Designing a nanobody against a Gemmatimonadota carrier domain

The starting design is a nanobody (VHH) modelled against a carrier domain-containing protein from a Gemmatimonadota bacterium. All structures and outcomes here come from computation, and none has been checked by experiment.

Target sequence: MERSELLKLALETLADYDTMMPSGPPDTLDEATVLFGPEGVFDSIGLVSFIAELEEAVNDEARAEITIADERALSAEKSPFRSLGALVDHVADRLGDG

Starting nanobody: QVQLVESGGGVVQAGGSLRLSCAASGSTGSIIRMAWYRQAPGNVRRLVAAISVPKGTTNYEDSVRGRFTISRDNAENTVSLQMNSLKPEDTAIYYCNVVTYIEELPLLRTSWGQGTQVTVSS

Predicted structure:
């Protein structure tokens, strides 16, 4: 999948998760949206749920069997879940020959 | 670029019914989600019901499930909330909410209606 297609899919998935955002959804969601941590839209439960849904959507669309949140990603010092753009880049890496 | 016009609020006795409507105009082809929220005095605004435009799936707050029905008229870009078996605790300002996908940026943009008062008297 192209990165632009992944970002669109991630944004569409994110749109259904406003109830998991403790401070409510911001007026705009884009690739700069902070997903977790200070200023993040999700707490840990919301993030895990969103990642699981995104993983299912990506694997279905790309006919793949990637894992987005493996042990290495979850323990990384610089989280691929810090922003939507970072997450999309991470997903693209898991899908590609990178 | 989406404008929202809400209608249907008012005062009703407990056990009664109301139907809220929200008409969307402007760049409506980019709408991916339509929803109703409500805000009671002293509380935060919370989701009541939502419909995903691509999938047609619906989601409801537990306290309204079975009493409220969200529906969408595809031809007129109108979302409605049929509210049956109304209770005093349903008293709130009800807000229409629409999410649009803007491909050329890309981003999602959230739009809100002005709010319509629903008052359920016992």
């Amino acid at each position: 999948m192209e990165r632009s297609e992944l970002l669109k899919l991630a944004l569409e998935t994110l749109a259904d998760y406003d109830t998991m955002m403790p401070s409510g959804p911001p007026d705009t969601l884009d690739e700069a949206t902070v997903l977790f941590g200070p200023e993040g839209v999700f707490d840990s439960i919301g993030l895990v749920s969103f990642i699981a849904e995104l993983e299912e959507a990506v694997n279905d669309e790309a006919r793949a069997e990637i894992t987005i949140a493996d042990e290495r990603a979850l323990s990384a010092e610089k989280s691929p879940f810090r922003s939507l753009g970072a997450l999309v880049d991470h997903v693209a890496d898991r899908l590609g020959d990178g | 670029q989406v404008q929202l016009v809400e209608s249907g609020g008012g005062v009703v006795q407990a056990g009664g019914s109301l139907r809220l409507s929200c008409a969307a105009s402007g760049s409506t082809g980019s709408i991916i989600r339509m929803a109703w929220y409500r805000q009671a005095p002293g509380n935060v605004r919370r989701l009541v019901a939502a419909i995903s435009v691509p999938k047609g799936t619906t989601n409801y707050e537990d306290s309204v499930r079975g009493r409220f029905t969200i529906s969408r008229d595809n031809a007129e870009n109108t979302v409605s909330l049929q509210m049956n078996s109304l209770k005093p605790e349903d008293t709130a300002i009800y807000y229409c909410n629409v999410v649009t996908y803007i491909e050329e940026l890309p981003l999602l943009r959230t739009s809100w209606g002005q709010g319509t008062q629903v008052t359920v008297s016992s």

Residues are numbered sequentially along each chain, not by an antibody scheme. The nanobody lies across a target helix and the loop that follows it. Arg33 in CDR1 forms salt bridges with target Asp16 and Asp18, while framework Tyr37 hydrogen-bonds to Asp18 and framework Leu47 rests on target Thr19. In CDR3, Tyr101 covers target Lys8 and Leu11, Pro106 meets target Leu7, and Leu107 lies against target Thr28 and Asp30. Binder Leu108 nestles among target Leu11, Ala15 and Leu29, and the backbones of Leu108 and Thr110 hydrogen-bond to those of target Leu29 and Asp27, respectively.

Each step makes one or more swaps in the template, meaning the best nanobody so far, and is judged against it.

1. What does Pro106Leu in CDR3 do? Prediction: The design ranks lower. Leucine sits against target Leu7 just as proline does, so the contacts do not explain the drop. Proline's rigid ring may help shape the loop in this template.

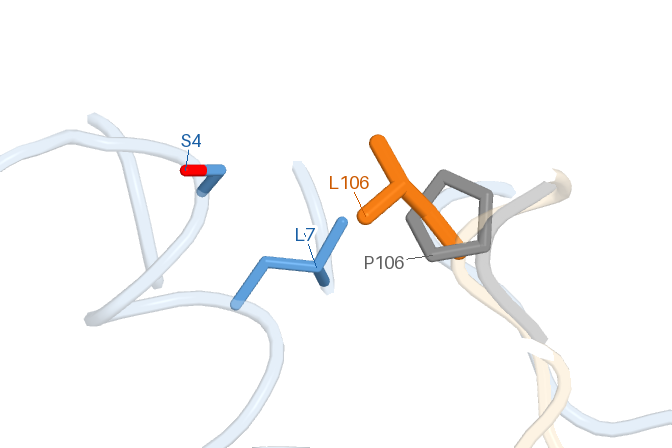
Pro106Leu near target Ser4 and Leu7, with the old side chain gray, the new one orange and target residues blue. These views use one predicted model apiece and draw its polar contacts as dashes; only those that persist from model to model count as bonds in the text.

2. How does Pro54Ile in CDR2 fare? Prediction: This variant is expected to be a stronger binder. Proline makes no lasting contact, whereas isoleucine reaches target Glu12, plausibly lying against the nonpolar stretch of its side chain. Ile54 joins the template.

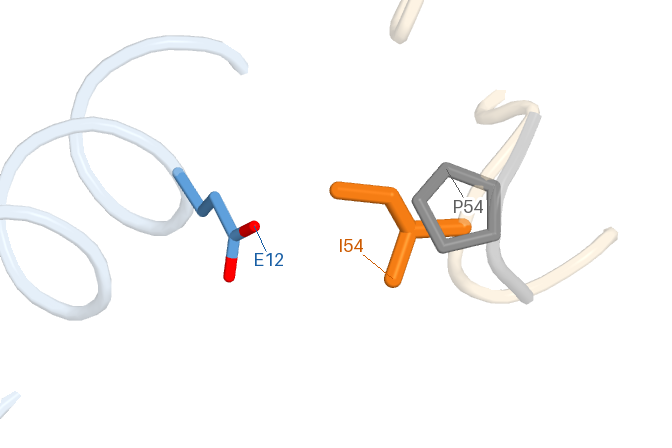
Pro54Ile beside target Glu12.

3. What follows from Ser52Phe, Tyr101Leu and Pro106Val together? Prediction: The rank is about the same, and the template stays. Phe52 reaches target Asp16 and Thr19, where serine has no steady contact. Leu101 adds target Glu12 to tyrosine's partners, and Val106 keeps target Leu7. Elsewhere, binder Arg33 and Tyr37 gain packing, but target Asp16 loses its salt bridges to Arg33 and Lys55, and target Asp18 its hydrogen bond to Tyr37. New packing and lost polar contacts may cancel out.

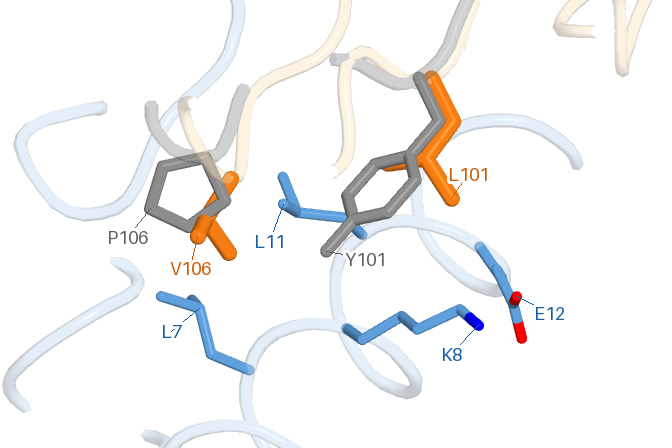
Tyr101Leu and Pro106Val with target Leu7, Lys8, Leu11 and Glu12.

4. What about Ser52Thr, Tyr101Phe and Pro106Phe? Prediction: The design ranks far lower. The template holds Tyr101 against target Lys8 and Leu11 and Pro106 against target Leu7, but the variant cannot be placed reliably on the target. Its contacts are therefore unknown, and no single swap can be blamed.

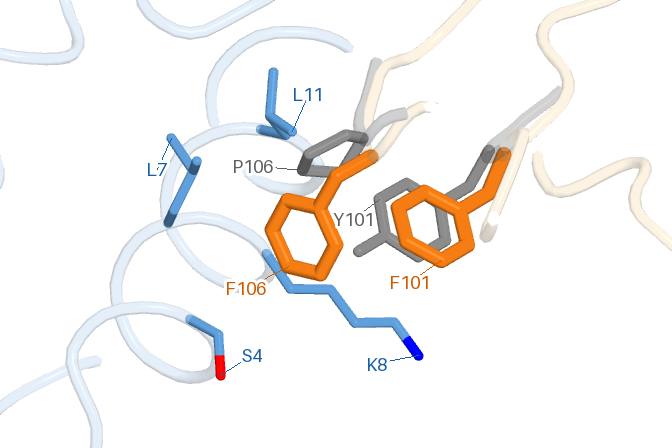
Pro106Phe and Tyr101Phe with target Ser4, Leu7, Lys8 and Leu11.

5. How does Ser52Arg in CDR2 compare? Prediction: Predicted binding is much weaker. Unlike serine, arginine forms a salt bridge with target Asp16, but binder Lys55 loses its own bridge to that residue and Ile54 leaves target Glu12. Arginine seems to compete for an acid that already has a partner, unsettling the loop.

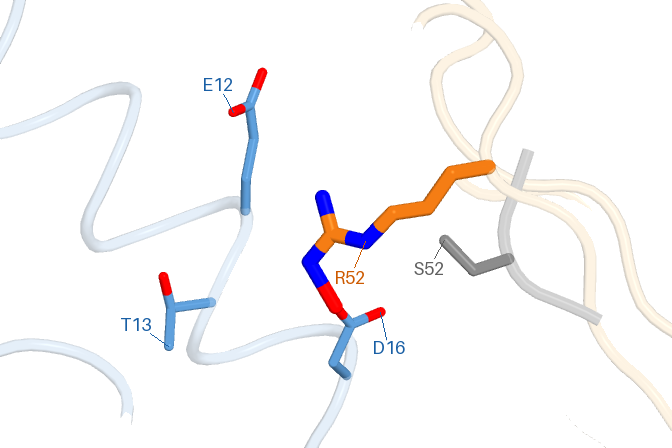
Ser52Arg near target Glu12, Thr13 and Asp16.

6. What happens with Ile54Phe and Lys55Leu? Prediction: A much weaker binder is expected. Phenylalanine gives up isoleucine's hold on target Glu12. Lys55 forms salt bridges with target Asp16 and Glu53, whereas uncharged leucine only grazes Asp16. Removing a positive charge from this acidic patch is a plausible cost, though the swaps' effects cannot be separated.

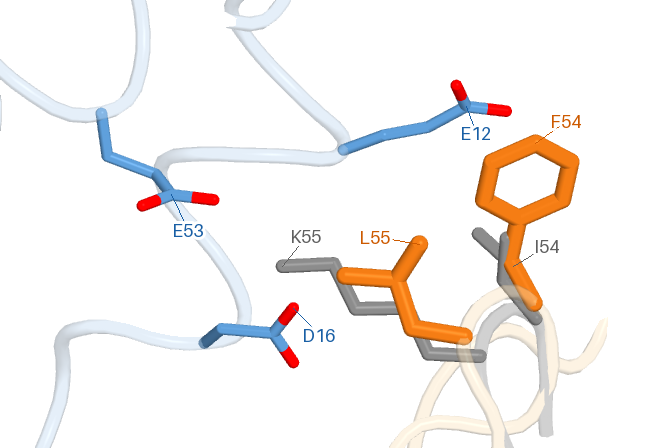
Lys55Leu and Ile54Phe with target Glu12, Asp16 and Glu53.

7. What does Pro106Leu do now that the template carries Ile54? Prediction: It ranks lower again. Either residue contacts target Leu7, so leucine brings no new partner to offset a possible loss of loop rigidity.

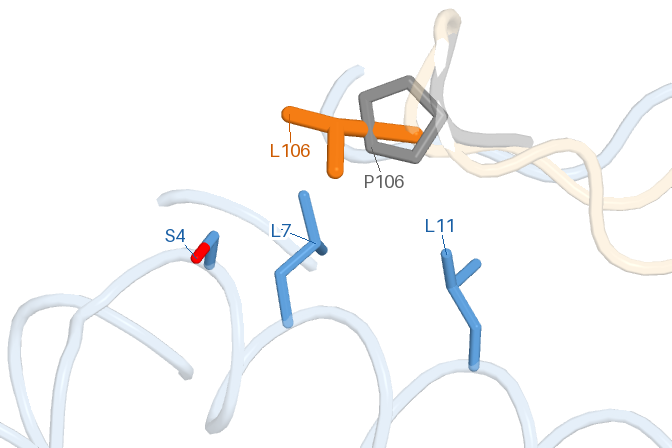
Pro106Leu near target Ser4, Leu7 and Leu11.

8. How do Val99Trp and Thr110Arg in CDR3 fare? Prediction: Predicted binding is stronger, and both enter the template. Valine only brushes target Ala15, while tryptophan spreads across Ala15, Pro25, Asp27 and Leu29 and hydrogen-bonds to target Asp18. Its broad ring and polar NH appear to suit this mixed surface. Arg110 keeps threonine's backbone bond to target Asp27 and adds a salt bridge there. It also lies against target Pro25, bonding to that backbone in place of Pro26's. Binder Pro106 loosens from target Leu7, and Leu108 from target Ala15. The credit belongs to the pair.

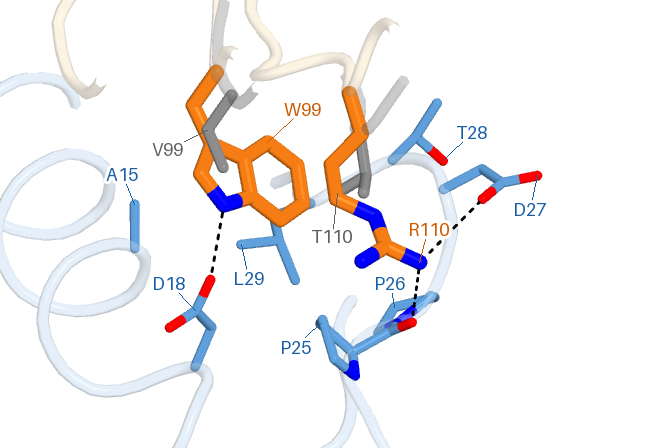
Val99Trp and Thr110Arg with target Ala15, Asp18 and Pro25 through Leu29.

9. What comes of Ser52Gly, Tyr101Asn and Leu107Phe? Prediction: This design ranks far lower. No dependable binding arrangement emerges to compare with the template, where Ser52 skims target Asp16, Tyr101 covers target Lys8 and Leu11, and Leu107 meets target Asp30. Small, polar asparagine might cover the helix poorly, but any of the swaps could contribute.

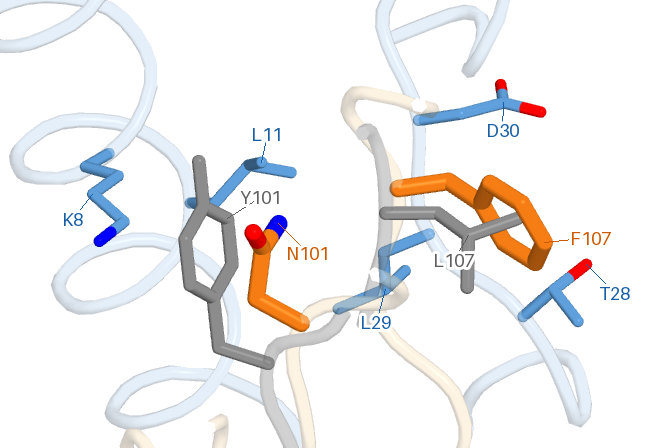
Leu107Phe and Tyr101Asn with target Lys8, Leu11, Thr28, Leu29 and Asp30.

10. What does Ser52Asn do alone? Prediction: Predicted binding is essentially unchanged. Asparagine's amide turns serine's glancing contact with target Asp16 into a hydrogen bond, which may merely replace bonds to water. The template keeps serine.

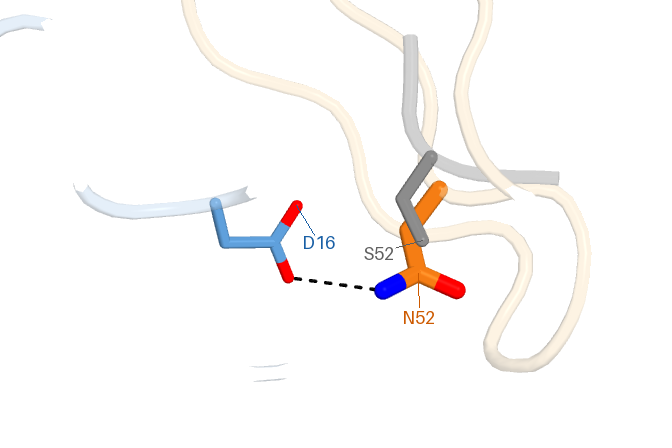
Ser52Asn beside target Asp16.

11. How do Tyr101Phe and Arg110Ser compare with the template? Prediction: The variant is expected to be a weaker binder. Phe101 still covers target Lys8 and Leu11. Ser110 retains the backbone bond to target Asp27 but lacks arginine's salt bridge and its contacts with target Pro25. Binder Lys55 also parts from target Glu53. The contacts cast more suspicion on position 110, without isolating it.

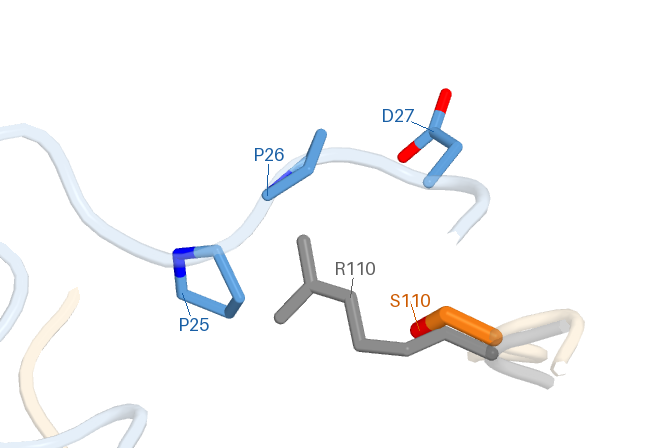
Arg110Ser with target Pro25, Pro26 and Asp27.

12. What if Tyr101Phe is paired with Ser52Asn? Prediction: The rank hardly moves, and the template stands. Asn52 again hydrogen-bonds to target Asp16, and phenylalanine matches tyrosine's packing on target Lys8 and Leu11. Since Ser52Asn alone is neutral, the tyrosine hydroxyl looks dispensable, which points to Arg110Ser as the likely cost in step 11.

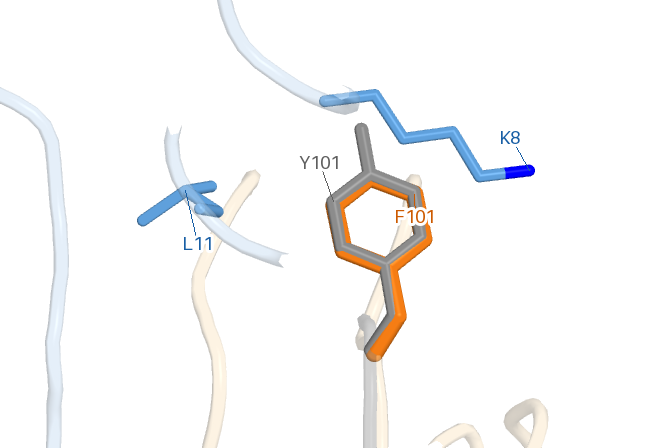
Tyr101Phe beside target Lys8 and Leu11.

13. What results from Ile102Val, Leu107Lys and Arg110Ser? Prediction: Predicted binding is weaker. Neither residue at 102 engages the target steadily, and Lys107 keeps leucine's contact with target Asp30 while adding Thr28. Ser110 again forfeits target Pro25 and the salt bridge to Asp27, a loss shared with step 11 and so a likely contributor.

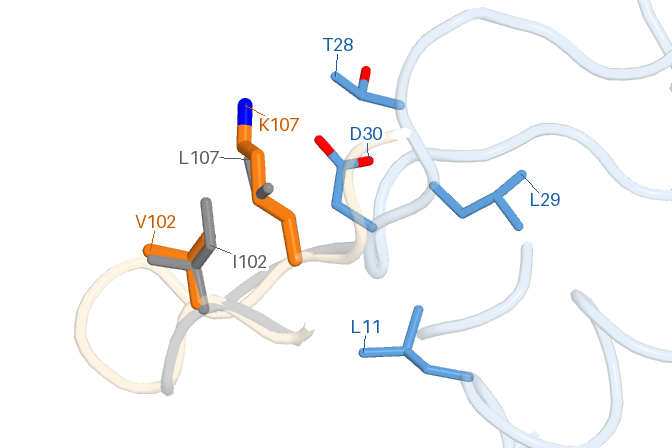
Leu107Lys and Ile102Val with target Leu11, Thr28, Leu29 and Asp30.

14. How do Pro106Leu and Leu107Lys fare together? Prediction: The design ranks about level with the template, and neither swap is kept. Leu106 settles against target Leu7, which proline now only grazes. Lys107 adds a salt bridge to the existing contact with target Asp30, and binder Arg33 gains contacts with target Ala15. These additions bring no clear benefit, for reasons the contacts do not reveal.

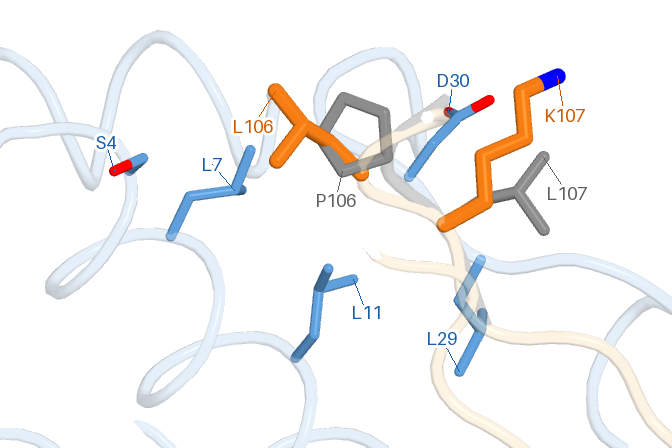
Leu107Lys and Pro106Leu with target Ser4, Leu7, Leu11, Leu29 and Asp30.

15. What do Arg109Gln and Arg110Val do? Prediction: A binder of similar strength is expected, so the template remains. Position 109 stays at the fringe of the interface. Val110 cannot form a salt bridge, yet it lies against target Pro25 and Asp27 and preserves the backbone bond to Asp27. Binder Arg33 loses its bridge to target Asp16, while Trp99 leaves target Asp27 and trades its hydrogen bond to Asp18 for packing. Set beside serine, valine suggests that covering Pro25 matters more than charge.

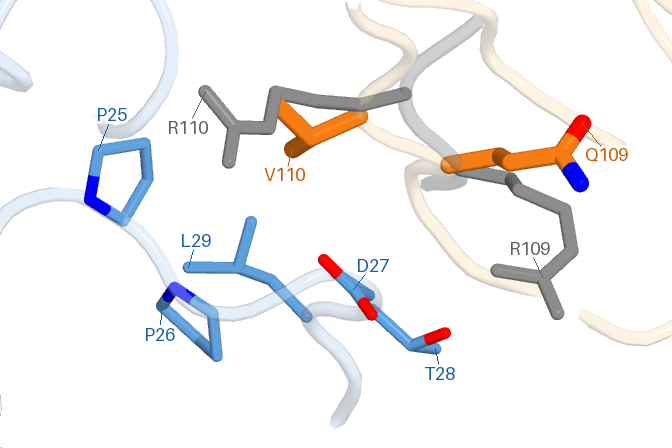
Arg110Val and Arg109Gln with target Pro25 through Leu29.

16. What follows from Ser52Asn, Pro106Leu and Arg110Leu? Prediction: The design ranks higher and becomes the template. Faint contacts give way to a hydrogen bond from Asn52 to target Asp16 and packing of Leu106 against target Leu7. Leu110 sheds arginine's salt bridge but covers target Pro25 and Asp27, keeping the backbone bond to the latter. Binder Arg33 loses its bridge to target Asp16, and Trp99 its contact with target Asp27. Leucine plausibly suits the nonpolar ring of Pro25, but Arg110Leu is not tried alone, so the gain belongs to the combination.

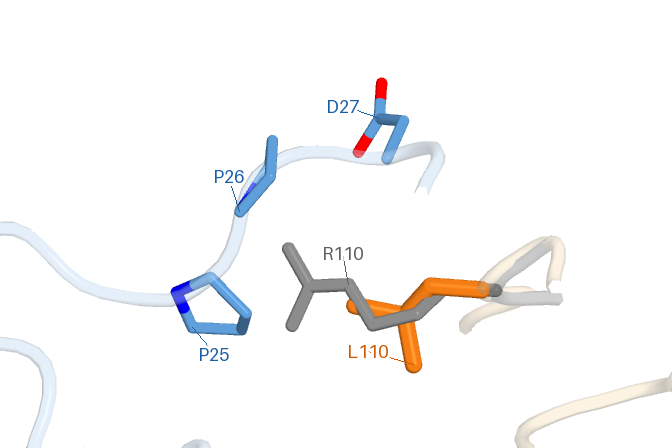
Arg110Leu with target Pro25, Pro26 and Asp27.

17. What happens with Leu107Pro and Leu110Arg? Prediction: Predicted binding is far weaker. Pro107 touches target Thr28 and Asp30 as leucine does, and Arg110 regains its salt bridge to target Asp27 and its bond to the Pro25 backbone. Binder Arg33, Tyr101 and Leu106 even gain contacts, so the contacts do not account for the fall. Proline may strain the backbone next to binder Leu108, and losing Leu110 may add to the cost.

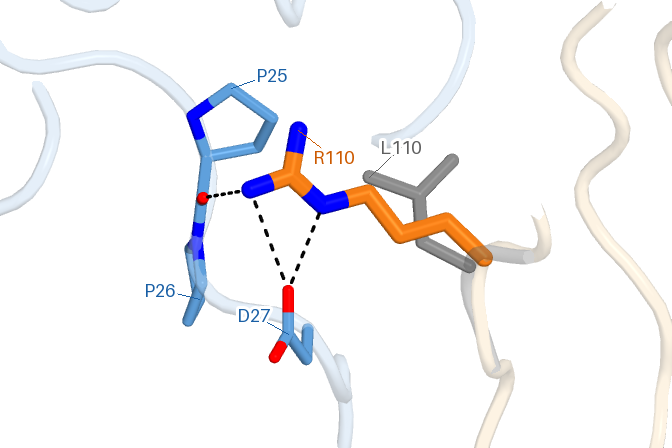
Leu110Arg with target Pro25, Pro26 and Asp27.

The best design is the template from step 16, which differs from the start by Ser52Asn, Pro54Ile, Val99Trp, Pro106Leu and Thr110Leu. It ranks far higher than the starting nanobody, and its interface is predicted with confidence.

Final nanobody: QVQLVESGGGVVQAGGSLRLSCAASGSTGSIIRMAWYRQAPGNVRRLVAAINVIKGTTNYEDSVRGRFTISRDNAENTVSLQMNSLKPEDTAIYYCNVWTYIEELLLLRLSWGQGTQVTVSS

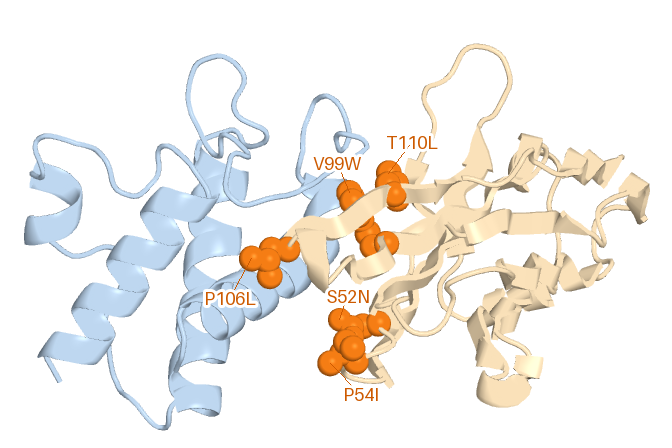
The whole final complex, with the target pale blue, the binder pale orange and side chains that differ from the start as orange spheres.

What does this target want from a binder? The predictions favor a CDR3 that pairs its backbone with target Leu29 and Asp27 through positions 108 and 110, surrounded by largely nonpolar side chains. These include tryptophan at 99, spanning target Ala15, Pro25 and Leu29 while bonding to Asp18, and an aromatic ring at 101 over target Lys8 and Leu11. Position 110 does best with a side chain that covers target Pro25, leucine in the top design. Leucines at 107 and 108 complete the patch, while the value of leucine at 106 depends on the surrounding sequence.

At the target's acidic residues, the predictions favor keeping polar partners: binder Arg33 and Tyr37 for target Asp18, and binder Lys55 for target Glu53. Asn52 bonds to target Asp16 but is neutral alone. Isoleucine is favored over proline at 54, although in the final complex it is binder Ile32 that rests on target Glu12. The predictions argue against arginine at 52, and against combinations that put serine at 110 or proline at 107, or that replace Ile54 and Lys55 with phenylalanine and leucine. An added salt bridge or hydrogen bond does not by itself mean stronger predicted binding.